# Mutating a nanobody against a Neorhizobium DUF4288 protein

The target was a DUF4288 domain-containing protein from Neorhizobium, possibly a single domain of it. The site combined a helical surface rich in glutamates with neighboring strands and loops bearing several hydrophobic side chains.

Target sequence: MELVVFGYQIVPGRDEPLAFAASLEECQREALFEREELRRNDPDIDPLGAMAIYRLTLAWPDVNGLLAVLNERTPLLDAIVVDRRLVGLVAD

Starting nanobody (VHH, 115 residues): QLQLVESGGGLVQAGGSMRLSCAASRNFIISAMGWHRQAPGKQRELVAKIIVEYPNYADSVKGRFTISRDNTKNTVYLQMNSLKVEDTAVYYCAARPPPRKEYYWGQGTQVTVSS

Modelled complex:
């Protein structure tokens, strides 16, 4: 059984780390909020790069995959993401 | 639930240096971290904030204090140089984990600067 979540960059241009939400629209609102907070924090900041939004397809790992996560050999996301697709960009 | 543990406070002579640390007790994605301080009889005030990799400082500490973060440890640091008696306060760590918009606060650490 596959599940879908959406991830957005919180650092423009970088996938590490992503934050997550249940929809593209929610990711858009949250990314815009983060951009506004950055500009408020530093009004002289250079123009911000775009923040990517991805659709992530998740699937249950097999037992070996689960054990790798539980024993901290593999990050959770690496073990359960089976597809990642760019579905949006947030810019000025 | 996000928890923040401050450390590094104490007594220091004016002109000295001190480094504060604040660690999140669990792996959270945190976009904004910062330090506020409250001196006796005064309102809590922003000292420094770092959003993503972009720092901002209160005018009273610019050039003397440096905020930095280590994302691998989910920890923010405040390096305080050229300390003045007026820097005496309880220093509080704050952090905001997206998509939550509220800040979480530590319990504070006392910094006392003697002349």
């Amino acid at each position: 059984m596959e599940l879908v979540v959406f991830g957005y960059q919180i650092v423009p241009g970088r996938d590490e780390p992503l934050a997550f939400a249940a929809s593209l629209e929610e990711c858009q609102r949250e990314a815009l909020f983060e951009r506004e907070e950055l500009r408020r924090n530093d009004p002289d900041i250079d123009p911000l790069g775009a923040m990517a939004i991805y659709r992530l397809t998740l699937a249950w790992p097999d037992v070996n995959g689960l054990l790798a996560v539980l024993n901290e050999r593999t990050p959770l996301l690496d073990a359960i993401v089976v597809d990642r697709r760019l579905v949006g960009l947030v810019a000025d | 639930q996000l928890q923040l543990v401050e450390s590094g406070g104490g007594l220091v002579q004016a002109g000295g240096s001190m480094r504060l640390s604040c660690a999140a007790s669990r792996n959270f994605i945190i976009s904004a971290m910062g330090w506020h301080r409250q001196a006796p009889g005064k309102q809590r005030e922003l000292v420094a904030k770092i959003i993503v990799e972009y720092p901002n400082y209160a005018d009273s500490v610019k050039g003397r204090f440096t905020i930095s973060r280590d994302n691998t440890k989910n920890t923010v640091y405040l390096q305080m140089n050229s300390l003045k008696v007026e820097d005496t306060a309880v220093y509080y760590c704050a952090a905001r984990p997206p998509p939550r918009k509220e800040y979480y606060w530590g319990q504070g650490t006392q910094v006392t600067v003697s002349s």

All structures and binding changes here came from a model's predictions of each variant's interface, and none was measured. Residues are numbered sequentially along each chain, without an antibody numbering scheme.

In the starting model, the nanobody's CDR1 touched target P17 and E34. CDR2 lay against the target helix around L38 and N41, and its E53 formed a salt bridge with target R14. CDR3 covered target I10, A19, E30, F33 and E34. Each variant was built on the best nanobody so far, called the working design.

## 1. S31->L/K101->I

Binder S31 in CDR1 hydrogen-bonded to target E34, while K101 in CDR3 formed a salt bridge with target E30 and rested against F33. With both made hydrophobic, predicted affinity decreased. The model could not place the variant reliably. Depriving two glutamates of polar partners was a plausible cause, though the two mutations could not be judged separately.

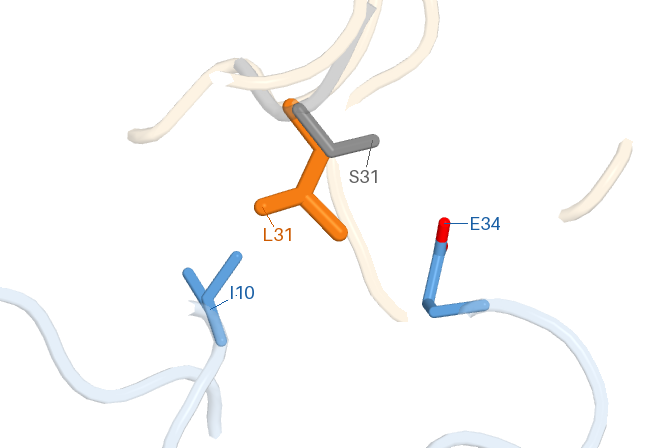
Binder S31->L near target I10 and E34, with the old side chain in gray, the new one in orange and target residues in blue. The close-ups each come from a single predicted structure, whose polar contacts are dashed; the discussion ignores those that don't recur across predictions.

## 2. V52->A

V52 in CDR2 sat against target V11 and L38. Trimming it to alanine sent computed binding sharply up, and this variant became the working design. A52 kept the contact with V11 and gave up L38, while binder K49 newly reached target N41. The smaller side chain may have let CDR2 settle more comfortably against the helix.

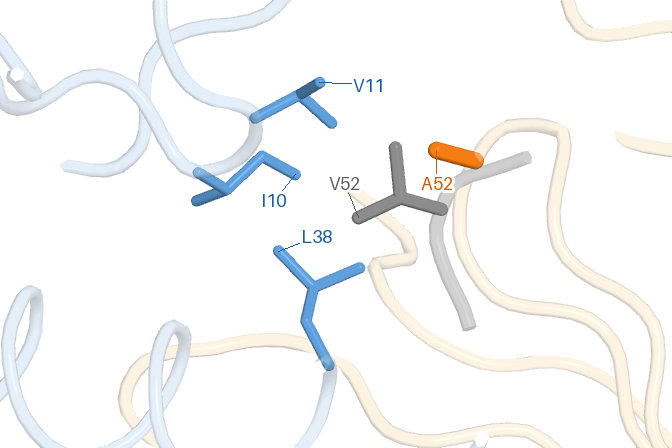
Binder V52->A with target I10, V11 and L38.

## 3. K101->P

Proline replaced the CDR3 lysine that paired with target E30 and leaned on F33. Predicted affinity decreased greatly. P101 still met F33, but the salt bridge was gone and binder P98 lost its contact with target I10. That second loss suggested that proline's constrained backbone had altered the loop, so the missing charge need not have been the cause.

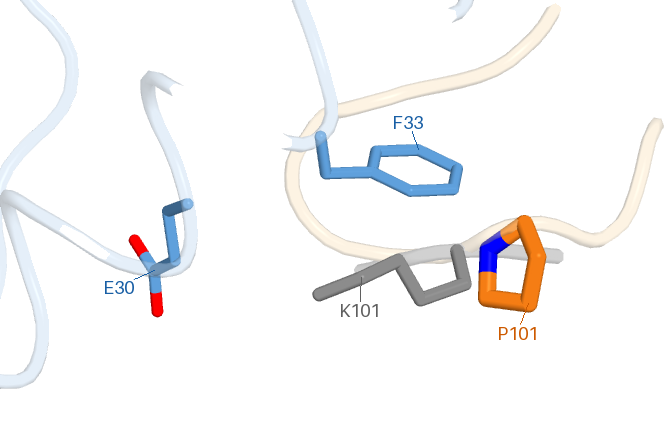
Binder K101->P beside target E30 and F33.

## 4. N56->D

N56 in CDR2, which lay against target N41, was exchanged for the similarly shaped aspartate. Computed binding went down steeply. D56 still touched N41, so the contacts did not explain the result. One possibility was that a negative charge was unwelcome near this acidic stretch of the target.

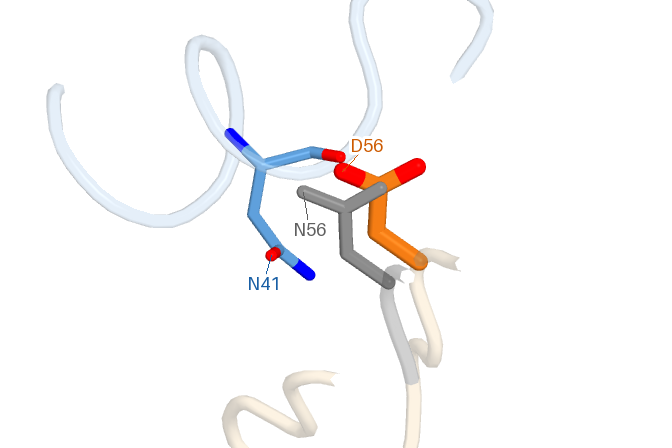
Binder N56->D next to target N41.

## 5. I29->M/R96->K

I29 in CDR1 touched target P17, and R96 in CDR3 made a salt bridge with target E34 while lying against F33. These two chemically conservative mutations produced a large decrease in predicted affinity, and no dependable binding geometry emerged. Lysine lacks arginine's flat guanidinium group, which may have mattered at E34, but the methionine could also have contributed.

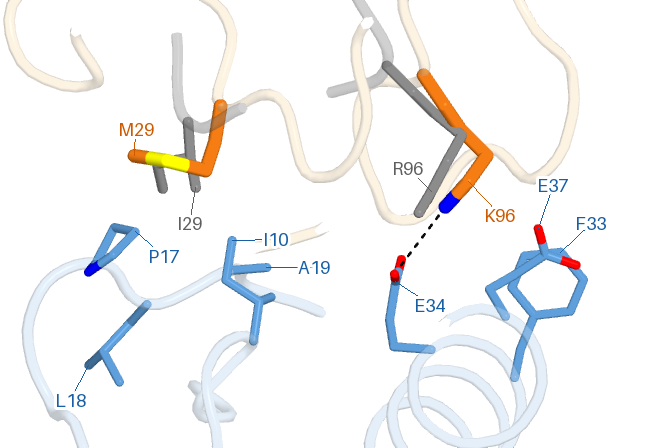
Binder I29->M/R96->K among target residues including P17, F33 and E34.

## 6. P98->N

P98 in CDR3 nestled against target I10 and A19. When it became asparagine, computed binding went far down. N98 formed a hydrogen bond to target Y8, but binder I29 came away from target P17, and binder P99 from target E30. The new bond apparently could not replace the proline's nonpolar contacts or its control of loop shape.

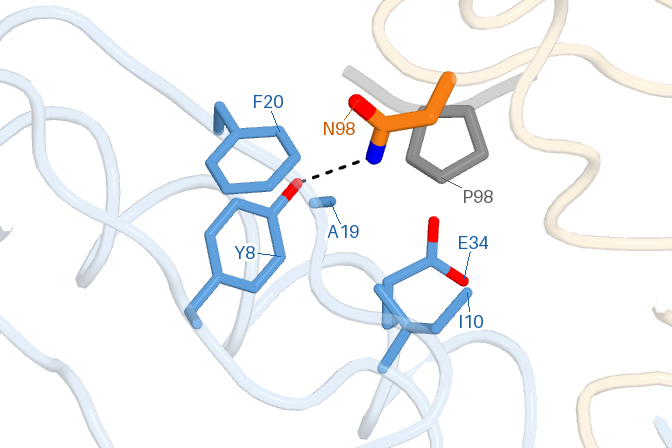
Binder P98->N with target Y8, I10, A19, F20 and E34.

## 7. I29->F/A52->V

This variant enlarged binder I29, which touched target P17, and restored valine at binder A52, which touched target V11. Predicted affinity decreased.

F29 spread across target I10, V11 and P17, V52 regained target L38, and binder P98 reached target E34. Binder K49, however, lost target N41. The return of valine was a likely cost, given variant 2, and the added contacts did not make up for it.

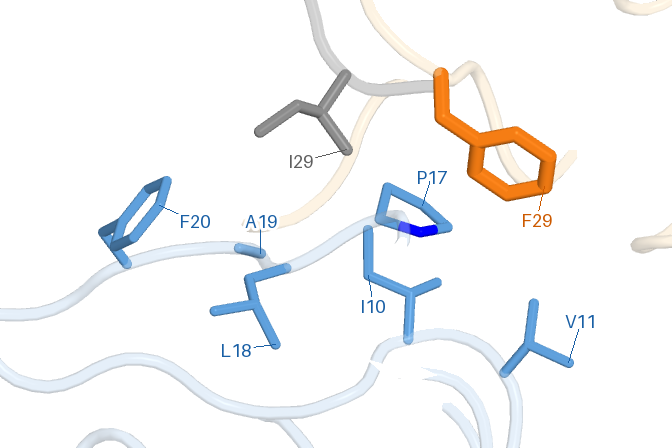
Binder I29->F among target residues including I10, V11 and P17.

## 8. P98->N/K101->F

Two CDR3 residues changed: P98, which met target I10 and A19, and K101, which met target E30 and F33. Computed binding dropped heavily, leaving the complex too uncertain to interpret. P98->N had already been damaging alone, and phenylalanine at 101 did not rescue it.

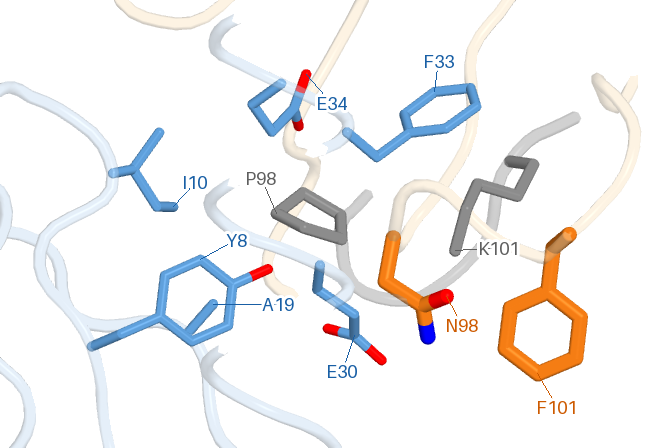
Binder P98->N/K101->F with target residues including I10, A19, E30 and F33.

## 9. I29->M/Y103->D

Binder I29 rested on target P17, whereas Y103 in CDR3 only grazed target E37. The pair of mutations lowered predicted affinity. M29 retained P17, D103 had no consistent partner, and binder P98 gained a contact with target E34. These contacts offered no clear explanation, although an aspartate near the helix's glutamates may have been repelled.

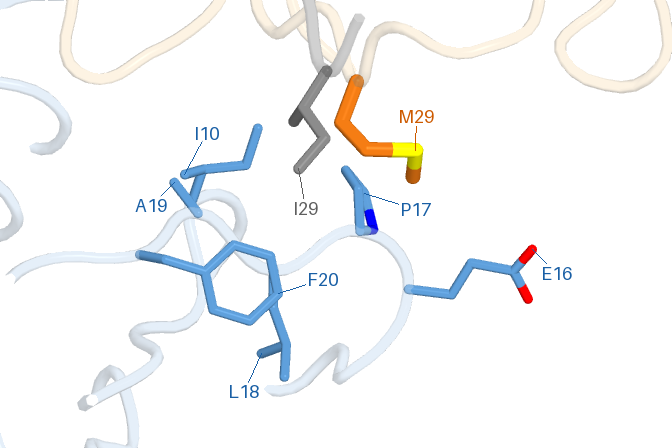
Binder I29->M near target I10 and the stretch from E16 to F20.

## 10. P97->L/K101->P

In CDR3, P97 had no lasting contact with the target, while K101 engaged target E30 and F33. Computed binding went down. L97 found no stable partner either, P101 only brushed F33, and binder S31 lost its hydrogen bond to target E34. Moving a proline along the loop probably changed its shape, though the decrease was milder than with K101->P alone.

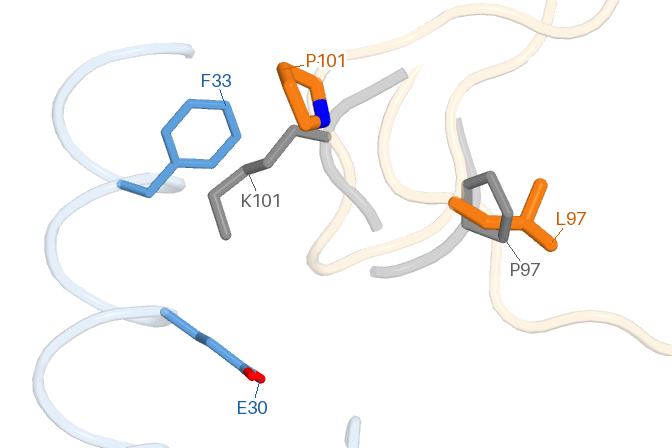
Binder P97->L/K101->P with target E30 and F33.

## 11. P55->A/P99->G

P55 in CDR2 made only glancing contact with target N41, and P99 in CDR3 lay against target E30. Predicted affinity increased, and both mutations joined V52->A in the working design.

A55 remained marginal to the interface, while the backbone of G99 hydrogen-bonded to target E34. Binder R96 left target F33, and binder K101 lost its salt bridge with E30. Glycine has a backbone NH and a flexibility that proline lacks, which may have allowed the new bond, but neither mutation was tested alone.

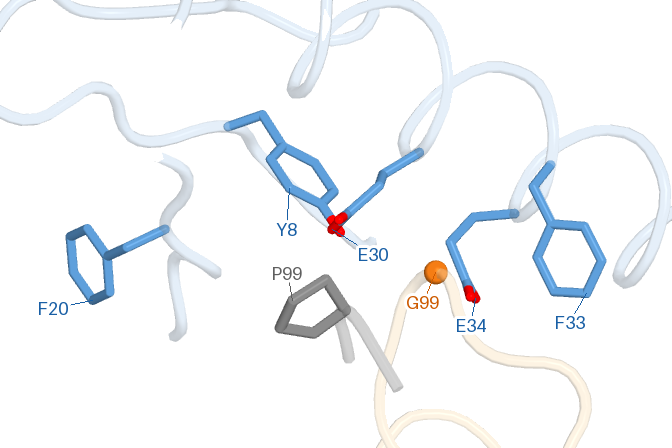
Binder P99->G with target Y8, F20, E30, F33 and E34.

## 12. S31->Y/I51->V

Binder S31 hydrogen-bonded to target E34, and I51 in CDR2 spanned target E37, L38 and N41. Enlarging the first and shortening the second drove computed binding sharply down.

Neither new residue held a stable contact. Binder I30 now met target I10 and P17, binder I29 lost a contact it had acquired with target F20, and binder Y54 lost its backbone hydrogen bond to N41. Such scattered changes suggested that the nanobody had shifted, through crowding by tyrosine, poorer filling by valine, or both.

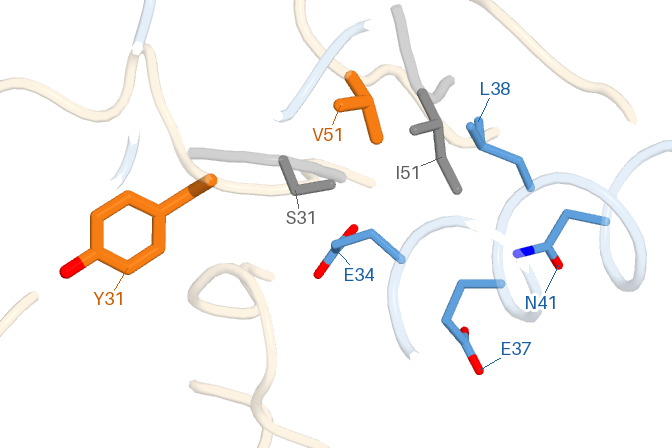
Binder S31->Y/I51->V with target E34, E37, L38 and N41.

## 13. Y54->V

Y54 in CDR2 lay against target L38 and I45 and made a backbone hydrogen bond to target N41. With valine there, predicted affinity was essentially unchanged, and the working design kept tyrosine. V54 preserved the hydrogen bond and touched target D42 in place of the hydrophobic pair. The aromatic ring therefore seemed dispensable.

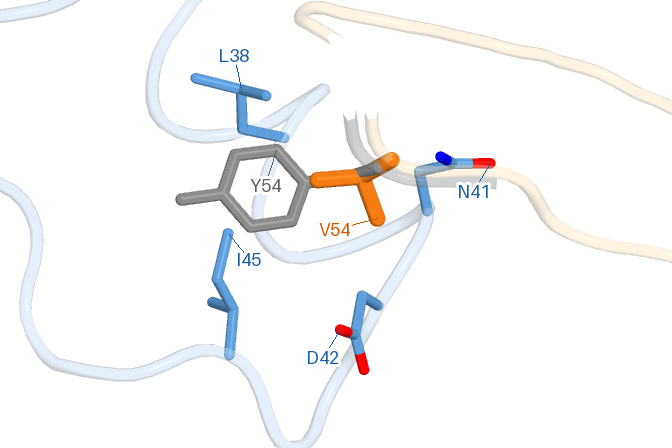
Binder Y54->V with target L38, N41, D42 and I45.

## 14. R96->H

In the working design, binder R96 paired with target E34 and lay along E37. Histidine brought a large fall in computed binding, and the model settled on no trustworthy arrangement. Being shorter and mostly uncharged at neutral pH, histidine probably could not sustain the salt bridge. Together with variant 5, this suggested a need for arginine's reach and shape as well as its charge.

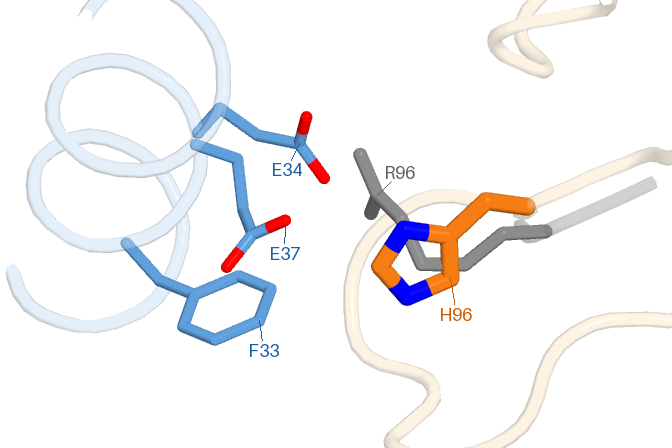
Binder R96->H beside target F33, E34 and E37.

## 15. N56->E

Binder N56, still against target N41, was changed to glutamate. Predicted affinity decreased, although E56 kept that contact. Both acidic replacements had now fared worse without losing their partner. This pointed toward a cost of the charge itself, perhaps from partial burial or from repulsion by the acidic target surface.

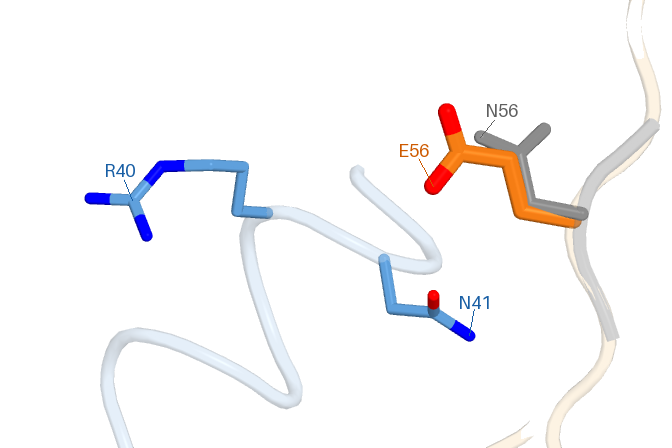
Binder N56->E next to target R40 and N41.

## 16. I29->F/I51->T

Binder I29 touched target P17 and F20, and binder I51 covered target E37, L38 and N41. Computed binding went down by a wide margin, and the variant's placement was too uncertain to assign contacts. The smaller, polar threonine may have covered the helix poorly. As in variant 12, however, a second mutation kept the loss from being assigned to position 51.

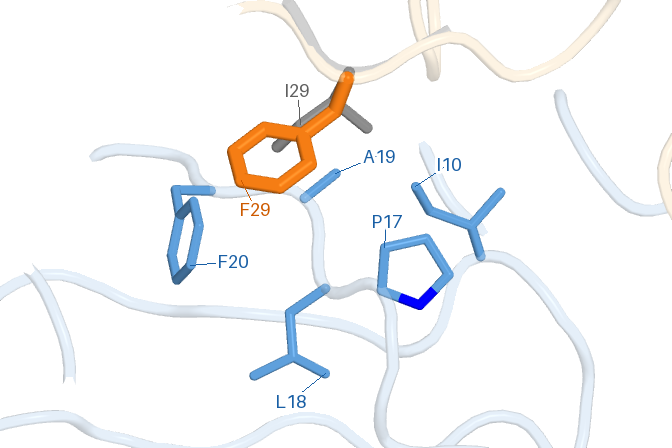
Binder I29->F with target I10, P17, L18, A19 and F20.

## 17. P98->H

By this point, P98 in CDR3 contacted target E34 as well as I10 and A19. A steep decrease in predicted affinity followed its mutation to histidine, with no reliable model of the complex. Histidine, like asparagine, is more polar than proline and leaves the backbone freer, so this spot appeared to favor a compact, rigid, nonpolar residue.

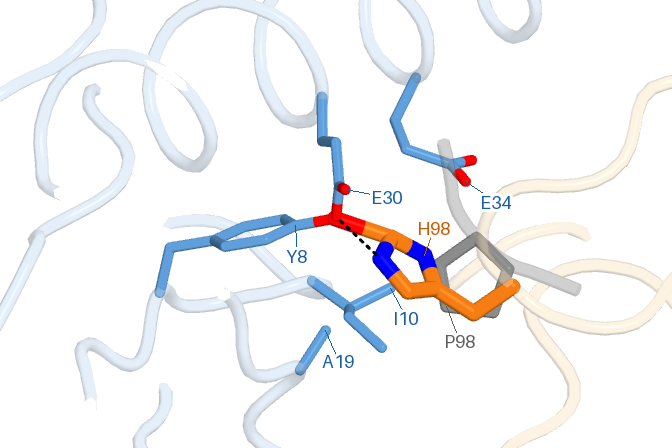
Binder P98->H with target Y8, I10, A19, E30 and E34.

## 18. R26->K/K101->D

R26 in CDR1 formed a salt bridge with target E72, and binder K101 now touched only target F33. Computed binding stayed about level, and the mutations were not carried forward. K26 had no persistent contact, D101 still lay against F33, and binder R96 regained F33. Neither the bridge to E72 nor a positive charge at 101 seemed essential in this background.

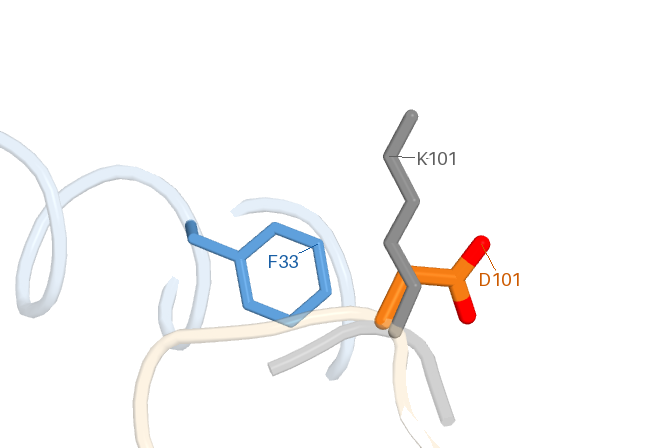
Binder K101->D beside target F33.

## The final design

The best design overall was variant 11, carrying V52->A/P55->A/P99->G. Its predicted affinity was far higher than that of the starting nanobody, and its interface was modelled with confidence.

Final sequence: QLQLVESGGGLVQAGGSMRLSCAASRNFIISAMGWHRQAPGKQRELVAKIIAEYANYADSVKGRFTISRDNTKNTVYLQMNSLKVEDTAVYYCAARPPGRKEYYWGQGTQVTVSS

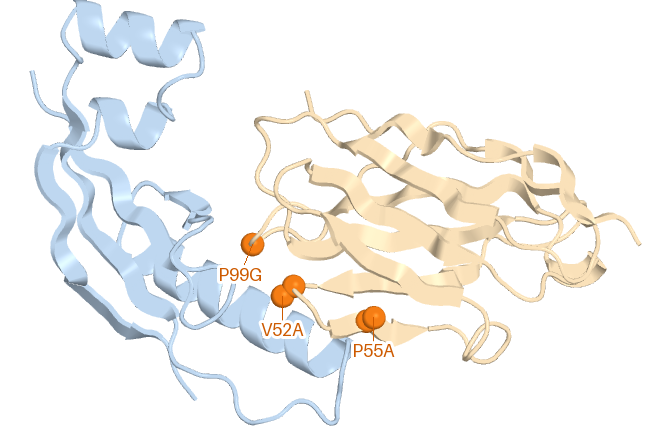
The final complex, with the target in pale blue, the binder in pale orange and the side chains that differ from the start as orange spheres.

## What this target wants from a binder

The predictions favored a binder organized around target E34, with a salt bridge from arginine at 96, a hydrogen bond from serine at 31 and a backbone hydrogen bond from glycine at 99. They also favored proline at 98 against target I10 and A19. Single mutations supported R96 and P98, whereas the evidence for S31 and G99 came from paired changes, with G99 arriving alongside A55.

In CDR2, the predictions favored a small alanine at 52 against target V11 and a neutral asparagine at 56 beside target N41. Isoleucines at binder 51, across the helix, and 29, against target P17 and F20, looked worth keeping, though neither was changed alone. Binder position 54 accepted valine with its backbone bond intact, and R26->K/K101->D was tolerated in the final background.

The models disfavored acidic residues at binder 56, histidine at 96, polar replacements at 98 and proline at 101. Less certainly, they also argued against bulky side chains at 31 and smaller ones at 51.